# A Two-Helix Minibinder on the Surface of a Transcriptional Repressor

The surface covered by this binder is a largely helical face of a transcriptional repressor from a Geminicoccaceae bacterium. Two tyrosines and a pair of prolines offer nonpolar contact, and charged side chains lie around them. The binder, 81 residues long, meets this face with two helices.

Target sequence: MARRDMRKGSAADEERGLRSAELHCAGQGLSLTPLRRRVLEIVLAAGRPVGAYDIIAELARERGKTAPPTVYRALDFLASARLIHKVHSLNAWLACSLDGDECGDERRHTAELLICRSCGSARELVDDGLRRQIQETARAVGFLADGIVLEVQGLCLDCR

Starting binder: PSRRRLERLMEELIDEIEDILDEIFEEIFDELIKEASGKDGGDDKGGKKIADELMERLYRMYKQIREFLKKQIKEIIEKLA

The predicted pose of the binder on its target:
Amino acid sequence: MARRDMRKGSAADEERGLRSAELHCAGQGLSLTPLRRRVLEIVLAAGRPVGAYDIIAELARERGKTAPPTVYRALDFLASARLIHKVHSLNAWLACSLDGDECGDERRHTAELLICRSCGSARELVDDGLRRQIQETARAVGFLADGIVLEVQGLCLDCR
Amino acid sequence: PSRRRLERLMEELIDEIEDILDEIFEEIFDELIKEASGKDGGDDKGGKKIADELMERLYRMYKQIREFLKKQIKEIIEKLA
């Protein structure tokens, strides 16, 4: 019962997310090296935004010293491959939900997140109308928007 | 020809510079992590947040230095060839 209620960070969810990431990388001609894969696993297992300090500490327990620049390069790769999102307000990373990425829009993937300021949970905000309105507003002032970063602070259902 | 030799020497120079940068930044990062973990008498969430901020700034500097050097070396090769 409790394991089913804690789906985020479950072993089944992690395996499914990792398998999807491997398929995504293979389809894009990208290399998901062992380190990149392990960093992604750590972010997936956290189930919430996780900072670089904690990622480096987890790697050190398993494989000995891991150079922080190498970890940051792995995070840059995973973010550019759209497998994780940078949560700027928390200086942390969150695994991308592939279900939310299937929107069928030819447009670029956007980083729009809802962040609970109490428990630190985060989830992707998927709303084509909001994204379209922001782009239209930018266009009206002569700005071509080719990326949106939006972080909404608040309280999740459990913390309100 | 001299262009091919110059390109090989510049690639070797870039590799050496990157190795030196990696070593320097690894030492700085190691000290930051050690200090953040070694200050645990109680809640140390502030230490981890500061360490994350400093590490990200250092990594950003590392990237900027690396990219700048590669660009300058590439321009030198183009002028000499």

All structures here are generated by models, and all binding effects are predicted from them rather than measured.

At the start, the binder's first helix runs past the target's Arg73, Pro68, Pro69 and Tyr53. The second lies against the target's Tyr53 and Tyr72 and reaches its Asp54, Asp76, Lys86 and Asn91. Each trial makes one or more swaps in the working design, the best binder so far. Residues belong to the binder unless identified as the target's.

## The periphery and the polar rim

The first trial puts leucine in place of Ile17, in the first helix. With this swap, the binder is predicted to track the working design closely, and the swap is not kept. Neither isomer has lasting contact with the target. Further along, Ile33 loses touch with the target's Tyr53, at no evident cost.

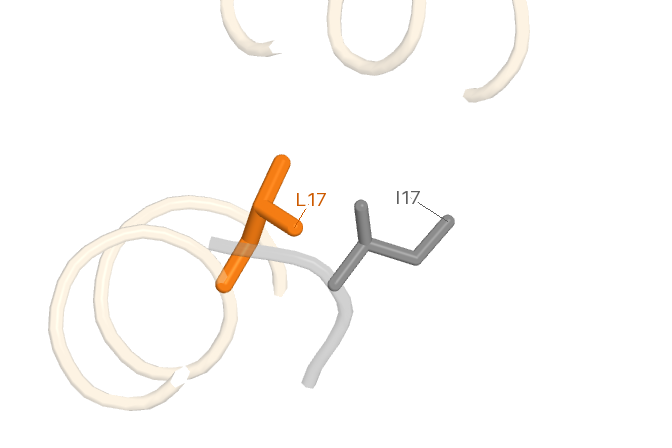
Leucine (orange) in place of Ile17 (gray), with no target residue, otherwise shown in blue, near enough to draw. In every panel, a dashed line is a polar contact in that particular model; the text follows the consensus of the predictions, so the two can differ.

Serine in place of Glu53, in the second helix, leaves predicted affinity as it is, so glutamate stays. Both side chains only graze the target's Asn91, which suggests that the charge here contributes little.

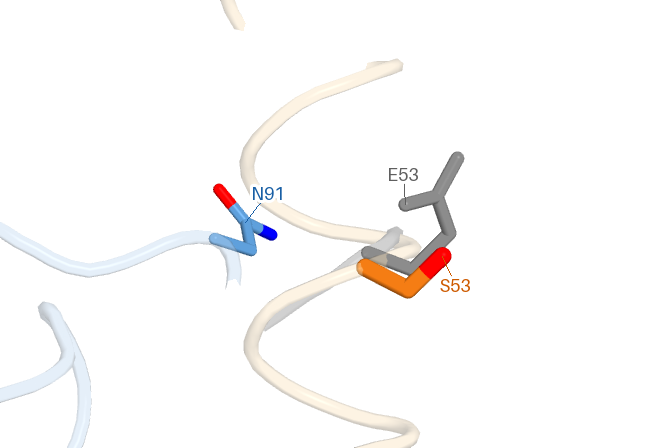
Serine in place of Glu53, beside the target's Asn91.

The next trial combines arginine in place of Lys48 with aspartate in place of Glu56, both in the second helix. Against the working design, the prediction is equivalent, and neither is kept. Arg48 preserves the salt bridge to the target's Asp54 and the contact with its Tyr53. Asp56 still pairs with the target's Lys86, trading a hydrogen bond to the target's Asn91 for a backbone one with its Tyr72. Conserving both charges plausibly explains the tie.

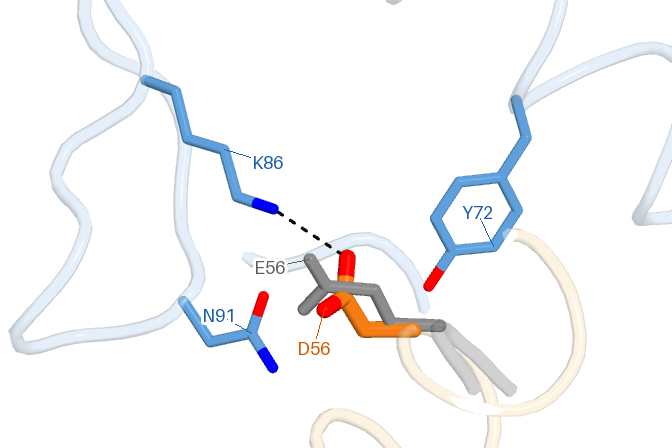
Aspartate in place of Glu56, with the target's Tyr72, Lys86 and Asn91.

## Around the target's Tyr53

With glycine in place of Ala36 and arginine in place of Ala51, the binder is expected to underperform the working design. Ala36, in the first helix, rests against the target's Tyr53, and glycine gives up that contact. Arg51 leans on the same ring from the second helix, while Lys48 loses it and Met55 leaves the target's Ala52. Glycine's poor helix propensity or arginine's bulk could be responsible, and the pair is dropped.

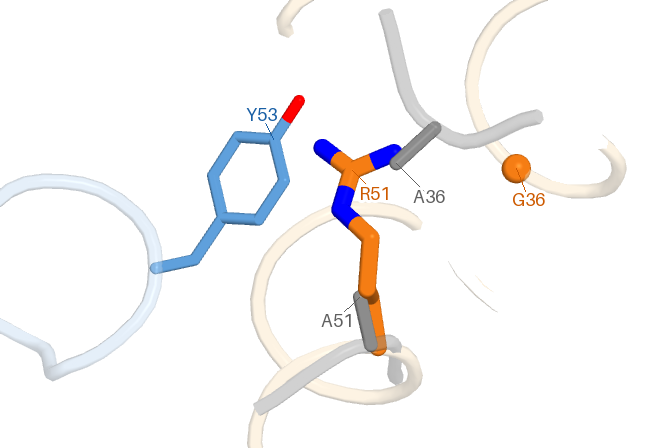
Arginine in place of Ala51 and glycine in place of Ala36, around the target's Tyr53.

Leucine in place of Lys48 weakens predicted affinity and is set aside. Leucine still meets the target's Tyr53 but cannot form a salt bridge with its Asp54, and Met55 again parts from the target's Ala52. This trial alone cannot separate the missing charge from the effect of a branched, greasy side chain.

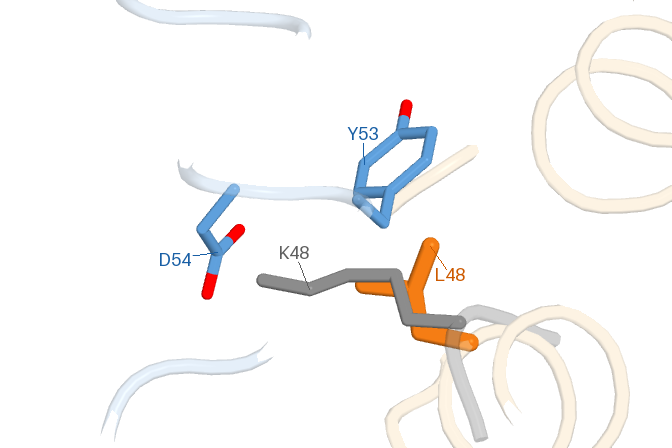
Leucine in place of Lys48, near the target's Tyr53 and Asp54.

## Along the edges of the two helices

When aspartate in place of Glu26 is compared with the working design, the two are computed to be equivalent, and glutamate remains. Either acid, projecting from the first helix, lies against the target's Ala67, so the extra methylene appears unnecessary.

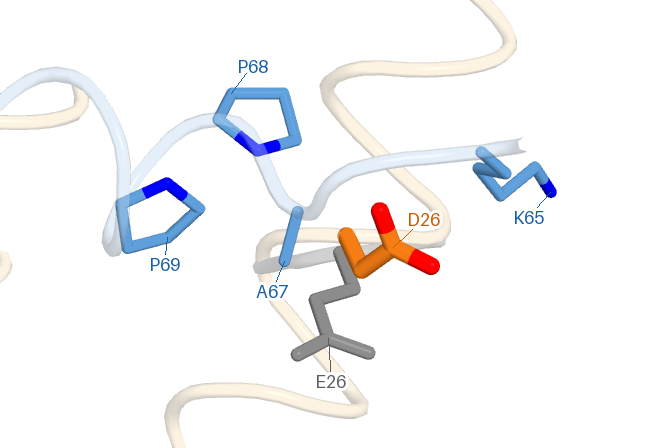
Aspartate in place of Glu26, with the target's Lys65, Ala67, Pro68 and Pro69.

With tyrosine in place of Arg66, in the second helix, the binder is predicted to outbind the working design, and it takes over that role. Neither residue holds a contact with the target. Elsewhere, Glu18 settles against the target's Arg73 and forms a salt bridge, while Glu26 leaves the target's Ala67 and Ile33 leaves its Tyr53. The benefit seems indirect: removing a positive charge may free Glu18 to pair across the interface.

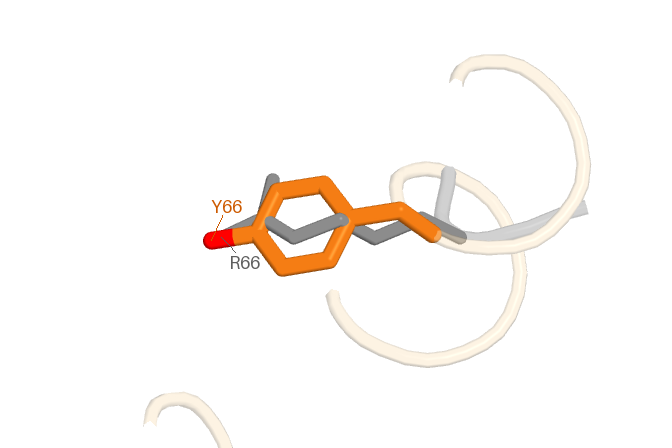
Tyrosine in place of Arg66, with no target residue within drawing range.

## Back at the target's Tyr53 and Asp54

Serine in place of Ala51 lowers predicted affinity, so alanine stays. In the current model, alanine makes no stable target contact, and serine merely brushes the target's Tyr53. Glu26 and Ile33 gain contacts, while Glu18 lies less closely against the target's Arg73. These shifts offer no clear explanation, although serine does support a helix less well than alanine.

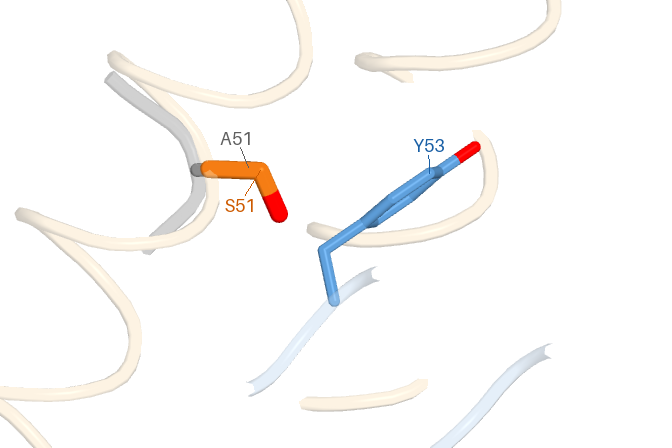
Serine in place of Ala51, beside the target's Tyr53.

For alanine in place of Lys48, the prediction matches the working design, which stands unchanged. Alanine keeps contact with the target's Tyr53 and forfeits the salt bridge to its Asp54. The bridge therefore looks dispensable here. Leucine's earlier penalty may reflect its shape, though that trial preceded Tyr66.

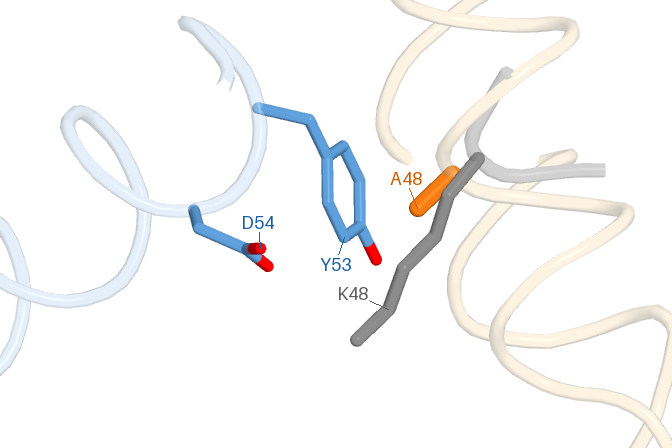
Alanine in place of Lys48, near the target's Tyr53 and Asp54.

## The acids facing the target's Arg73

Given tyrosine in place of Glu18, the binder is expected to fall short of the working design, and the swap is discarded. Tyrosine lies against the target's Arg73 and hydrogen bonds to it, but the salt bridge is gone. A neutral ring seems a poor substitute for a carboxylate opposite this arginine.

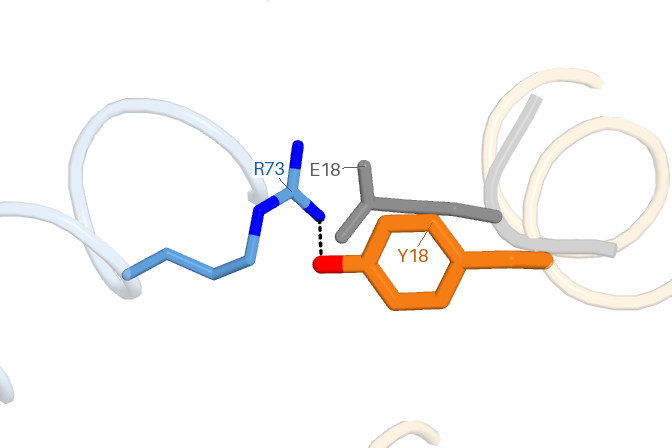
Tyrosine in place of Glu18, facing the target's Arg73.

Isoleucine in place of Asp22, together with glycine in place of Glu53, reduces predicted affinity, and neither is retained. Asp22, one turn from Glu18, also forms a salt bridge with the target's Arg73. Isoleucine only skims the target's Ala67, Pro69 and Thr70, and Glu18 loosens against the arginine. Losing the ion pair is a plausible cause, but Gly53, still marginal to the interface, could also destabilize the second helix.

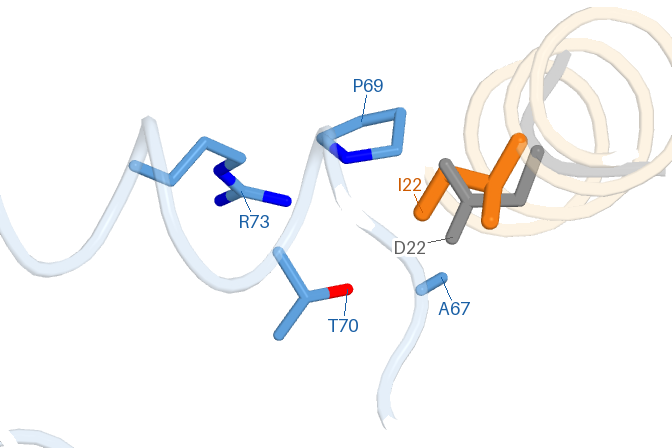
Isoleucine in place of Asp22, with the target's Ala67, Pro69, Thr70 and Arg73.

Aspartate in place of Glu18 and isoleucine in place of Glu53 yield a worse prediction than the working design, and both are dropped. Asp18 keeps the charge but loses its hold on the target's Arg73, presumably for lack of reach. Ile53 grazes the target's Asn91 as glutamate does. The contacts point toward position 18, without isolating it.

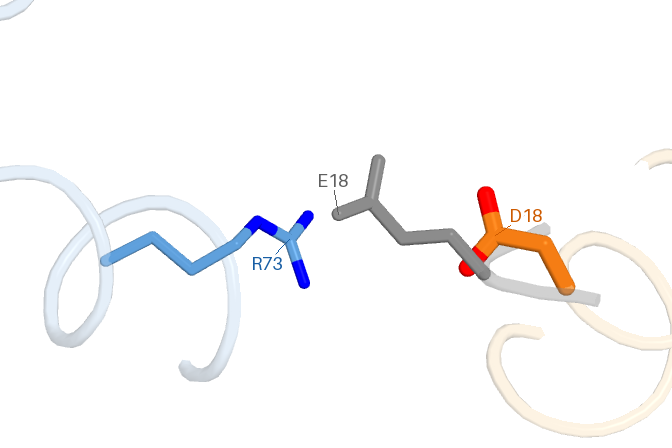
Aspartate in place of Glu18, with the target's Arg73.

## The nonpolar center and its borders

With glutamine in place of Glu26 and isoleucine in place of Met55, the binder is predicted to trail the working design, so the pair is rejected. In the working model, Glu26 now forms a salt bridge with the target's Lys65, which glutamine can only touch. Met55, in the second helix, fits among the target's Ala52, Tyr53, Ile56 and Tyr72. Isoleucine misses the first of these, and Ala36 slips off the target's Tyr53. A stiff, β-branched side chain may suit this hollow less well, but either swap could contribute.

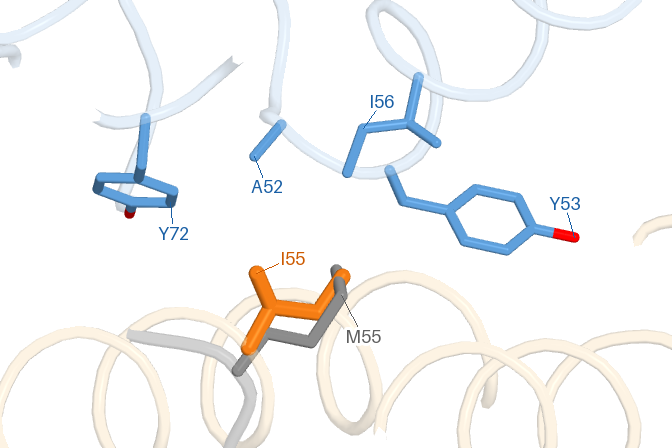
Isoleucine in place of Met55, among the target's Ala52, Tyr53, Ile56 and Tyr72.

Threonine in place of Glu56 leaves predicted affinity about the same and is not adopted. It retains a hydrogen bond to the target's Asn91 but loses the salt bridge to its Lys86 and the backbone hydrogen bond with its Tyr72. Ion pairs on an exposed rim often add little, because water competes for both partners.

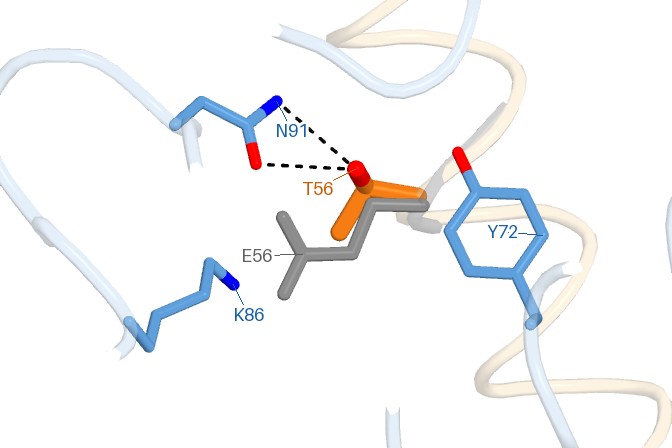
Threonine in place of Glu56, with the target's Tyr72, Lys86 and Asn91.

Leucine in place of Phe29, combined with tyrosine in place of Met55, is computed to be far worse than the working design and goes no further. Phe29, in the first helix, covers the target's Pro68 and Pro69, whereas leucine reaches only Pro68. Tyr55 keeps methionine's partners and adds that same proline, but Ala36 and Glu56 lose contacts. The large ring may wedge the surfaces apart, the leucine may cover too little, or both.

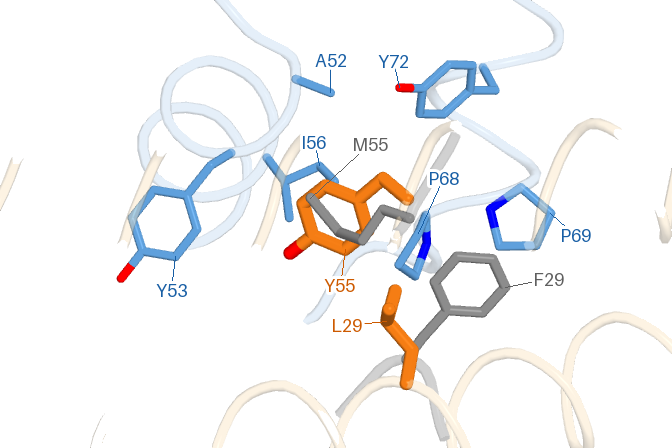
Tyrosine in place of Met55 and leucine in place of Phe29, with the target's Tyr53, Pro68, Pro69 and Tyr72 among their neighbors.

With proline in place of Glu27 and methionine in place of Phe29, the binder is expected to surpass the working design, and both swaps are carried forward. Met29 covers the target's Pro68 and Pro69 and extends to its Tyr72. Glu26 now lies against the target's Ala67 and Pro69, and Ile33 regains the target's Tyr53, though Met55 leaves the target's Ala52. Position 27 stays clear of the target, but proline could bend the first helix. Flexible packing and altered helix shape may each contribute.

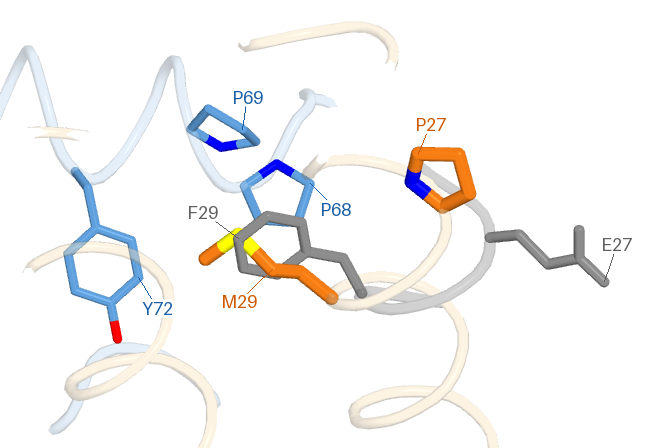
Methionine in place of Phe29 and proline in place of Glu27, with the target's Pro68, Pro69 and Tyr72.

Glycine in place of Glu26, along with arginine in place of Lys63, makes little difference to predicted affinity, and neither is kept. Glycine surrenders the salt bridge to the target's Lys65. Lys63, in the second helix, pairs with the target's Asp76, which arginine scarcely reaches. Meanwhile, Asp30 gains contact with the target's Pro68. Both bridges seem expendable, unless other changes compensate.

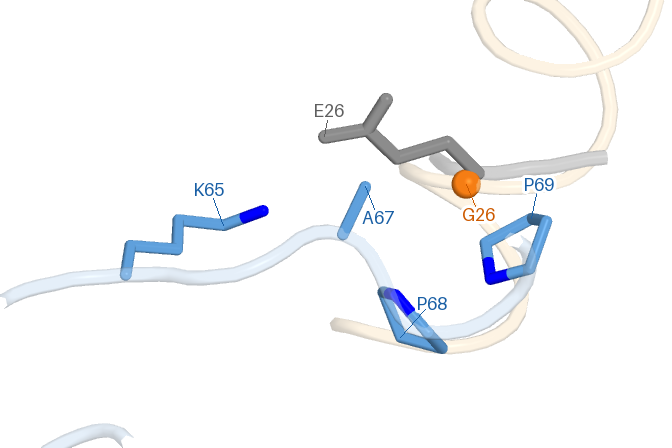
Glycine in place of Glu26, near the target's Lys65, Ala67, Pro68 and Pro69.

For tryptophan in place of Ile33, the prediction is far worse than for the working design, and isoleucine stays. Tryptophan keeps the contacts with the target's Tyr53 and Ile56 and adds its Ala57. However, Glu26 loses its salt bridge, Asp52 pulls away from the target's Gly51, and Glu56 from its Asn91. Changes this widespread suggest that the bulky ring disturbs the seating of both helices.

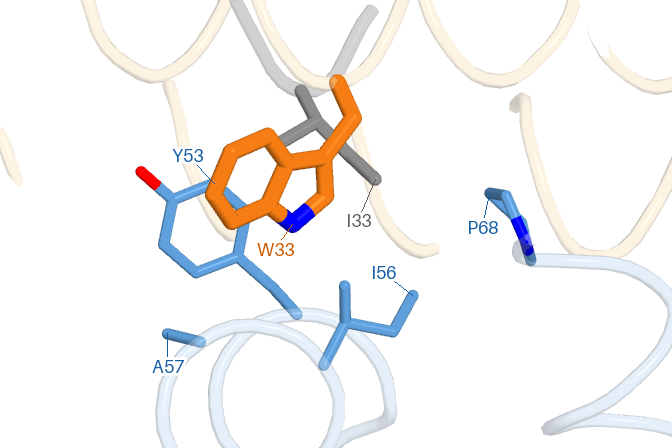
Tryptophan in place of Ile33, with the target's Tyr53, Ile56, Ala57 and Pro68.

## The interface as a whole

The best design carries Pro27, Met29 and Tyr66. It is predicted to bind far better than the starting binder, with a confidently modelled interface.

Final binder: PSRRRLERLMEELIDEIEDILDEIFEPIMDELIKEASGKDGGDDKGGKKIADELMERLYRMYKQIYEFLKKQIKEIIEKLA

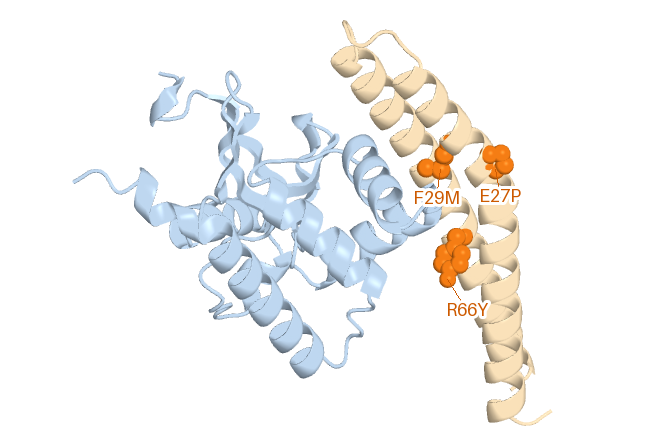
The final complex, with the target pale blue, the binder pale orange and the side chains that differ from the start as orange spheres.

The predictions favor moderately sized nonpolar side chains at the center: Met29 over the target's prolines, Ile33 against its Tyr53 and Ile56, and Met55 against its Ile56 and Tyr72. They also favor acids facing the target's Arg73, with a full-length glutamate at 18 and probably aspartate at 22. Tyr66 appears to help indirectly, and Pro27 is supported only in combination with Met29. Asp52, Tyr59 and Tyr62 form hydrogen bonds across the modelled interface, but no trial tests them.

The rim is more forgiving, since the salt bridges at 26, 48, 56 and 63 can be lost in some designs at little predicted cost. The predictions argue against tryptophan at 33, leucine at 48 and serine at 51, and, on paired evidence only, against isoleucine or tyrosine at 55 and glycine at 36. They favor keeping small alanines at 36 and 51 and a center that fits without crowding.